Substitutions in a minibinder against a Bet v I family protein

The binder covers the target's first β-strand and the neighbouring face of a helix near its C-terminus, a surface that mixes exposed backbone, nonpolar side chains and charges. The target is a pathogenesis-related Bet v I family protein from the NPAAA clade. All structures and binding effects described here are computed, and however reasonable they look, none has been measured.

Target sequence: MVLAGKLMTELGIKTPADRFFKLFASELHEVQKHCERVHHTKLHEGEDWHHTDSVKHWTYVIDGKVHTCHEKVEEIDEKNKKGTYKLFGGDIDEHYKDFKLIIEVIDKGDGTSAVKWTVEYVKINEDIDPPNGWMDYLCKCTRDIDAHLVKQAKVAI

Starting 65-residue binder: MSEVEREALERLRRLAEALYDSDDDDDEEFTIYVEQPNDDDGEPDAVRIRVSMKTLREIYEEQRR

Predicted starting complex, target first:
Amino acid sequence: MVLAGKLMTELGIKTPADRFFKLFASELHEVQKHCERVHHTKLHEGEDWHHTDSVKHWTYVIDGKVHTCHEKVEEIDEKNKKGTYKLFGGDIDEHYKDFKLIIEVIDKGDGTSAVKWTVEYVKINEDIDPPNGWMDYLCKCTRDIDAHLVKQAKVAI
Amino acid sequence: MSEVEREALERLRRLAEALYDSDDDDDEEFTIYVEQPNDDDGEPDAVRIRVSMKTLREIYEEQRR
Repeated sequence: MVLAGKLMTELGIKTPADRFFKLFASELHEVQKHCERVHHTKLHEGEDWHHTDSVKHWTYVIDGKVHTCHEKVEEIDEKNKKGTYKLFGGDIDEHYKDFKLIIEVIDKGDGTSAVKWTVEYVKINEDIDPPNGWMDYLCKCTRDIDAHLVKQAKVAI
Repeated sequence: MSEVEREALERLRRLAEALYDSDDDDDEEFTIYVEQPNDDDGEPDAVRIRVSMKTLREIYEEQRR
């Protein structure tokens, strides 16, 4: 019986790697402004969105339904443009004992980048489906953010 | 047919539903990773499946039929 698993998807983006990663590394509060499927996020505990003791609360949409969860930064690796976020509470605990999102932003060397999302999870029991809805949601958010950041860059010129 | 192919199609169908109306060019690419069934060694290999936005949109249209 295997309750632990992971999903992984890589997407091409037009935004430079440093700019895209900066959003997750130091501007996490801005994500709700760019993503259609993010309704709201707020700082629930702590004063700094990126400190590992700070808890964020998210309201978001997966498969047409509104969900909530809490989130904490587990690690930010700026050298490798990799971030790890622990999700818990709300709808997460109804299905998973452990749930992590890992973003890695990869510089392609031509001004464009790739984003690799990994969802690592442990199901509460064998009847729980893998979190494919989460992966779809992350991919949609990635497309929304990239489109927004590309549009901002064109206006600045 | 194969378990990998079945899983890949399911994930692609979900991505198509999520992304079909995005602003991406038809030639924008996505890679999904599907773990292959393995023996008892506990280290699964991953199959990488690269698809274009055009293919995702085609999958979306087929699901509506």

At the start, binder residues E29, T31 and Y33, in its first strand, pair through their backbones with target G12, E10 and M8. The binder's first helix and the loop after it reach the target helix. Substitutions always refer to the binder. Each variant is made from, and compared with, the working design, meaning the best one so far.

Variant 1. E29D with I32L, both in the first strand, ranks worse. E29 pairs with target G12 and I32 only grazes target M8 and T9; the variant cannot be placed reliably. Both replacements favor β-structure less, which may weaken the pairing strand.

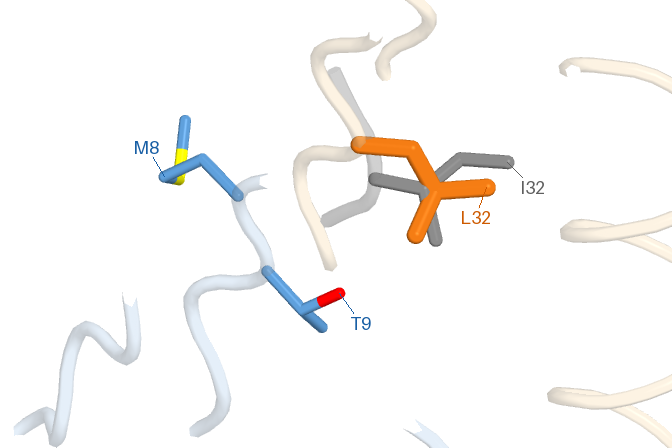
I32L beside target M8 and T9, with the old side chain gray, the new one orange and target residues blue. Only one of the repeated predictions is pictured each time, with dashes for its possible hydrogen bonds; the text follows the consensus of the predictions, so the two can differ.

Variant 2. F30R, in the first strand, brings a large predicted loss. F30 rests against target L11 and R143, whereas the arginine variant has no dependable docked model. A positive charge probably suits neither the leucine nor the arginine there.

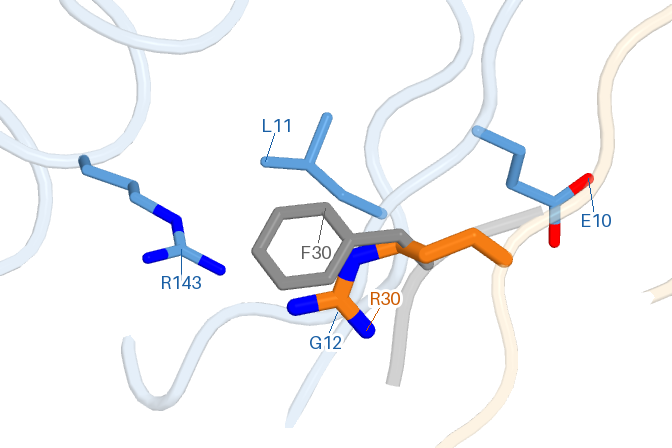
F30R with target E10, L11, G12 and R143.

Variant 3. E28R, S52T and Q63L together rank about the same and are not kept. Loop residue 28, previously in marginal contact, now hydrogen-bonds to the backbone of target G12 but brings its charge near target K14 and R143. The binder repositions, and these gains and costs may cancel. Positions 52 and 63 stay off the interface.

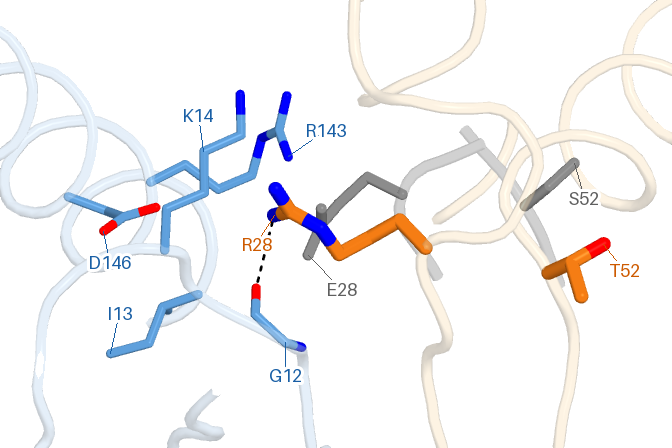
E28R and S52T, with target G12, I13, K14, R143 and D146.

Variant 4. R14Y with F30L is predicted to bind far worse. R14, in the first helix, forms salt bridges with target D63 and D136, which tyrosine cannot do, and leucine offers target L11 less surface than F30. No reliable complex emerges, and either change could be responsible.

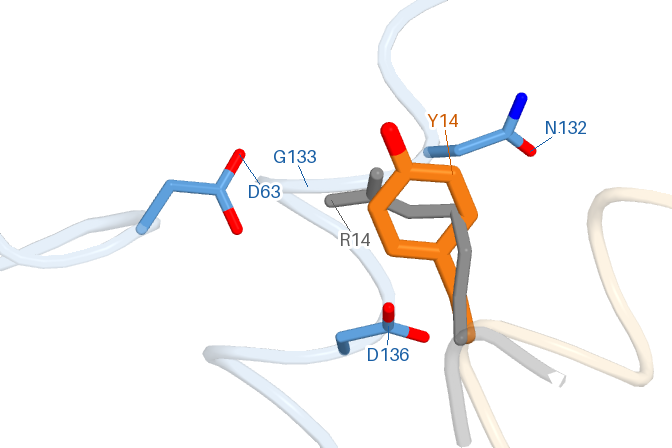
R14Y with target D63, N132, G133 and D136.

Variant 5. With R11S, D24N and I32R, predicted affinity is much lower. Helix residue R11 hydrogen-bonds to target M8 and T9, and loop residue D24 pairs with the charge of target R143. Shortening one and neutralizing the other, while adding a charge beside the target strand, plausibly explains why the binder's placement becomes uncertain.

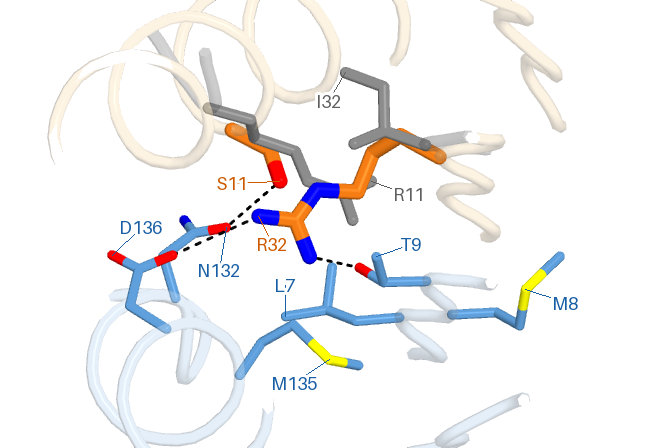
R11S and I32R with target L7, M8, T9, N132, M135 and D136.

Variant 6. L19V with D39S ranks better and becomes the working design. In the first helix, V19 keeps leucine's contacts with target C139 and K140 and adds R143. Binder A18 and S22 also meet the target helix, suggesting a closer fit, and E28 gains a salt bridge with target K14. Loop position 39 makes no lasting contact, but its contribution cannot be excluded.

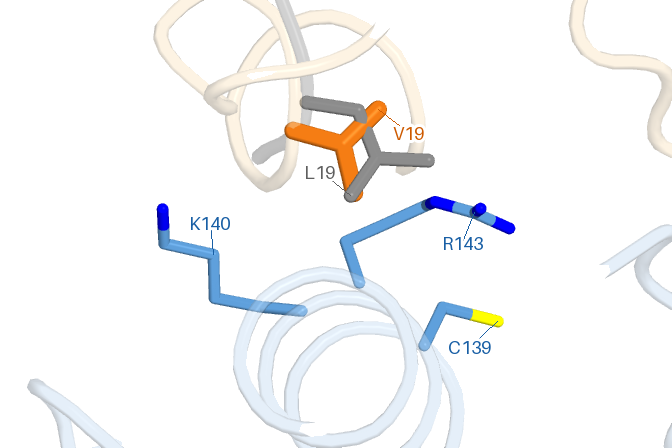
L19V with target C139, K140 and R143.

Variant 7. E28Q is predicted to boost binding and is carried forward. The loop glutamate forms salt bridges with target K14 and R143 but also lies near target D146. Glutamine gives up these charge interactions and sits against target G12. Relief of repulsion may outweigh the lost bridges, which would also fit the lack of gain with arginine, a residue that meets like charges of its own.

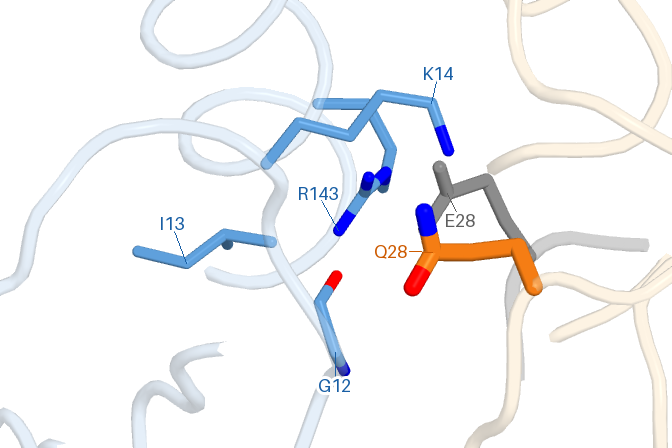
E28Q with target G12, I13, K14 and R143.

Variant 8. F30E with P37V ranks far worse. E30 still touches target L11 and forms a salt bridge with target R143, while V37, farther along the strand, adds backbone pairing with target A4. The binder moves, however, and its D21 and S22 lose contact with the target helix. The new bonds may not compensate for the missing aromatic ring.

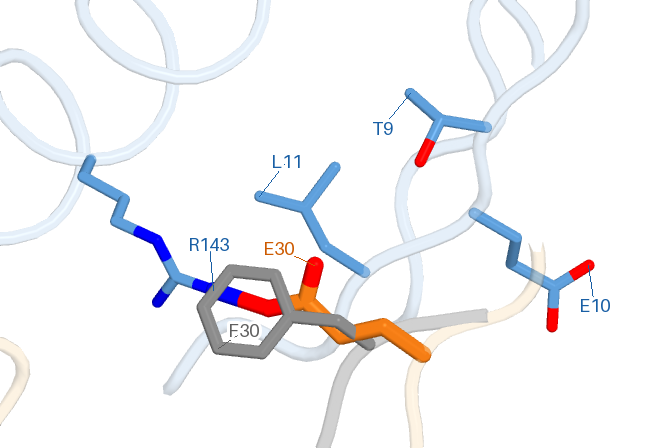
F30E with target T9, E10, L11 and R143.

Variant 9. E29R with F30K is predicted to diminish binding sharply. The original residues pair with target G12 and cover target L11; the variant finds no trustworthy position. Adjacent positive charges are probably unwelcome near target K14 and R143.

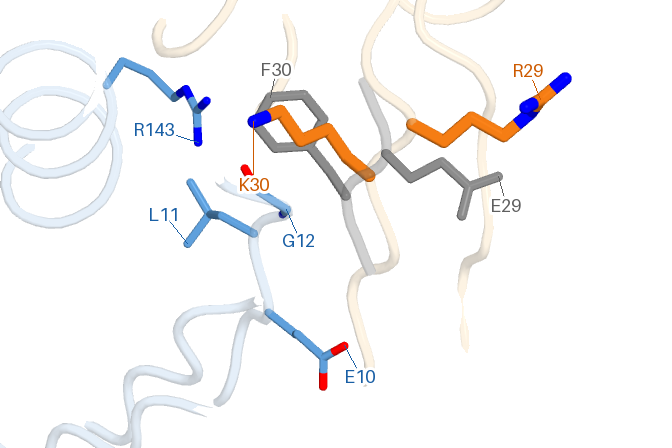
F30K and E29R, with the variant laid onto the earlier design's pose, beside target E10, L11, G12 and R143.

Variant 10. V19M, F30H and E35K give a predicted loss. M19 adds contact with target L11, and H30 keeps that contact while exchanging target R143 for a hydrogen bond to the G12 backbone. Strand residue 35 leaves target K6 on becoming lysine. Charge repulsion there, or the more polar ring at 30, could account for the result.

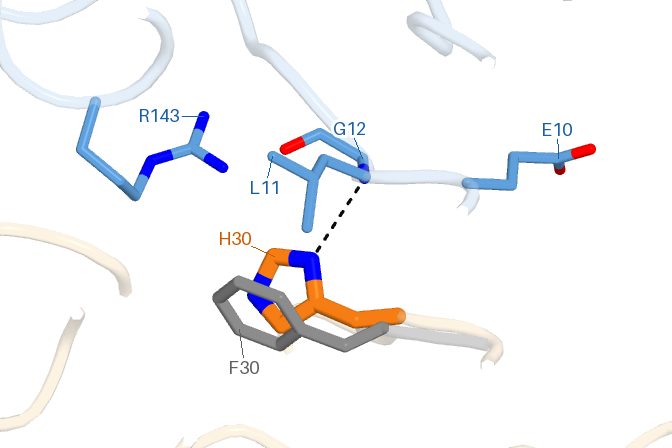
F30H with target E10, L11, G12 and R143.

Variant 11. The combination of V19Q, S22Y and D24W ranks worse. Q19 hydrogen-bonds to the backbone of target D136, and loop residue Y22 to target E36 and D144. W24 trades a salt bridge with target R143 for contact with target L11, C139 and R143. Meanwhile binder R14, L15 and D21 lose contacts along the target helix, so the bulkier loop may displace existing interactions.

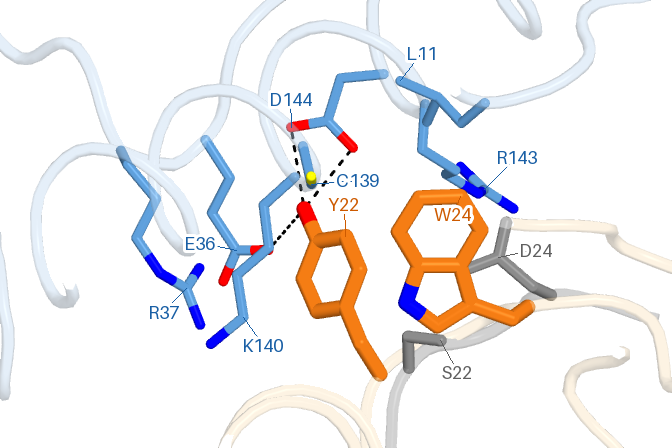
S22Y and D24W, with the old binder laid onto the new pose, beside target L11, E36, R37, C139, K140, R143 and D144.

Variant 12. F30E alone is predicted to bind much worse. The phenylalanine's contacts with target L11 and R143 give way to an unreliable model of the complex. This substitution is therefore sufficient for a loss like that of variant 8, and with F30R it suggests that neither charge can replace the nonpolar ring.

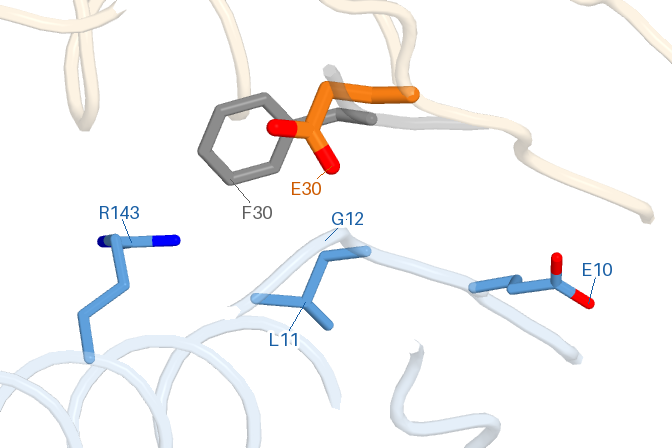
F30E beside target E10, L11, G12 and R143.

Variant 13. For R14H, V19L and E43K, the predicted loss is large. H14 hydrogen-bonds to target D136 but lacks arginine's salt bridges to it and to target D63. L19 only brushes target R143, and position 43, in the second strand, stays clear of the target. The lost charge at 14 is a likely cause, though it is not isolated.

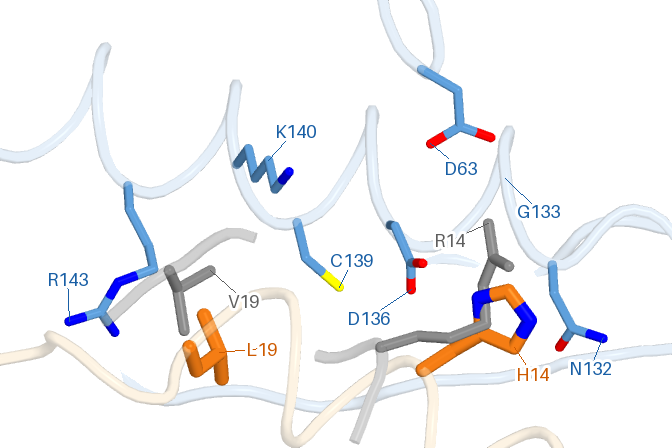
R14H and V19L with target D63, N132, G133, D136, C139, K140 and R143.

Variant 14. D25L with E29Q ranks far worse. Loop residue 25 loses its salt bridge with target K14, while Q29 preserves the backbone pairing with target G12. Removing both acids probably weakens attraction to this basic patch.

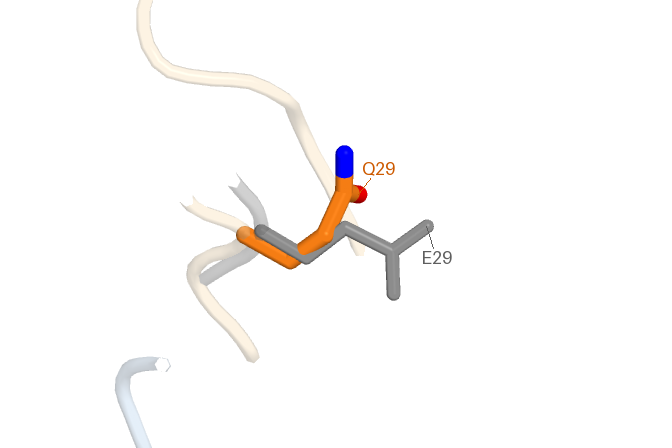
E29Q, with no target residue close enough to be drawn.

Variant 15. R11V with D25R leaves predicted affinity far lower. V11 touches target N132 and M135 instead of hydrogen-bonding to target M8 and T9, and R25 loses the bridge to target K14. The binder shifts and sheds other contacts with the target helix. As in variant 14, the loss of the acid at 25 may contribute.

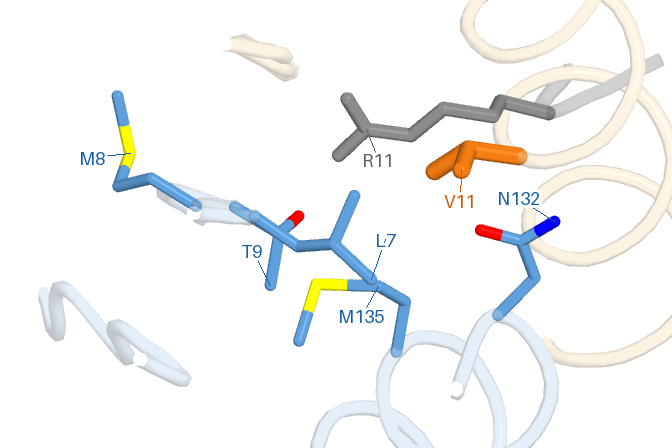
R11V with target L7, M8, T9, N132 and M135.

Variant 16. N38D leaves the ranking essentially unchanged and is not retained. Neither residue at this first-strand position holds a contact with the target, consistent with the lack of effect.

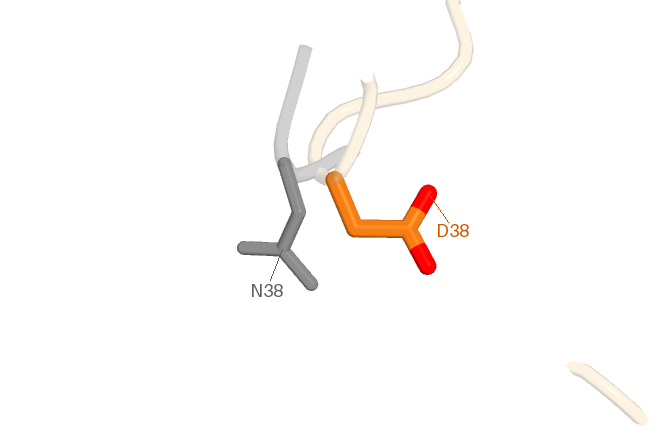
N38D, with no target residue near enough to show.

Variant 17. E17N, Q36L and P37V yield a predicted gain and enter the working design. Helix position 17 remains off the interface, but L36 now meets target V2, and V37 pairs through its backbone with target A4. Unlike proline, valine has a backbone NH and favors strands, so extended pairing is a plausible explanation, though no substitution is isolated. The binder settles differently: R11 trades its bonds to target M8 and T9 for contact with L7, and R14 releases target D63.

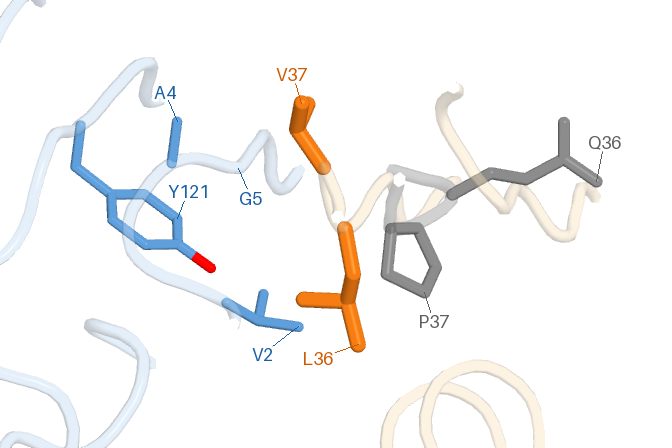
P37V and Q36L, with the old binder laid onto the new pose, beside target V2, A4, G5 and Y121.

Variant 18. V19L with D24Y is predicted to bind better and is kept. Residue 19 touches target R143 before and after. D24 has no persistent contact in the working design, whereas Y24 hydrogen-bonds to the backbone of target G12. That bond may explain the gain, although the leucine could also contribute.

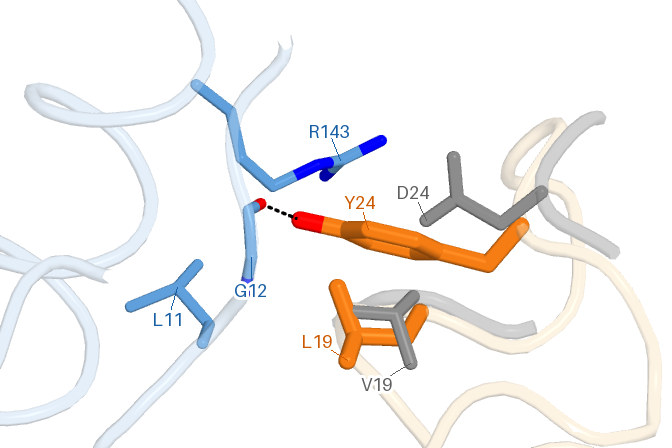
D24Y and V19L with target L11, G12 and R143.

Variant 18 is the best design overall, ranking far better than the start with a confidently modelled interface. It carries E17N, D24Y, E28Q, Q36L, P37V and D39S, with position 19 back to leucine.

Final sequence: MSEVEREALERLRRLANALYDSDYDDDQEFTIYVELVNSDDGEPDAVRIRVSMKTLREIYEEQRR

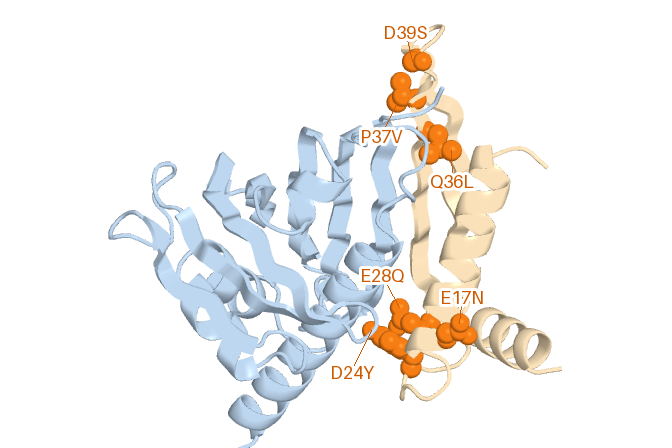
The final complex, with the target pale blue, the binder pale orange and side chains that differ from the start shown as orange spheres.

For this target, the predictions favor a long paired strand. Binder T31, Y33, E35, V37 and S39 bond through their backbones to target E10, M8, K6, A4 and M1, with nonpolar V34 and L36 against target L7 and V2. Phenylalanine is preferred at binder position 30, over target L11. In the first helix, the predictions favor arginines at 11 and 14, which end up bridging to target D136, and leucine or valine at 19, near target R143. In the loop, they favor neutral glutamine at 28, a tyrosine at 24 that reaches the backbone of target G12, and acidic residues facing target K14, a role that passes from D25 to D23 in the final model.

The clearest thing to avoid is a charge at position 30. On the weaker evidence of combined substitutions, the predictions also disfavor replacing either arginine, removing D25, placing lysine opposite target K6, keeping proline within the pairing strand, or crowding the loop with several bulky rings.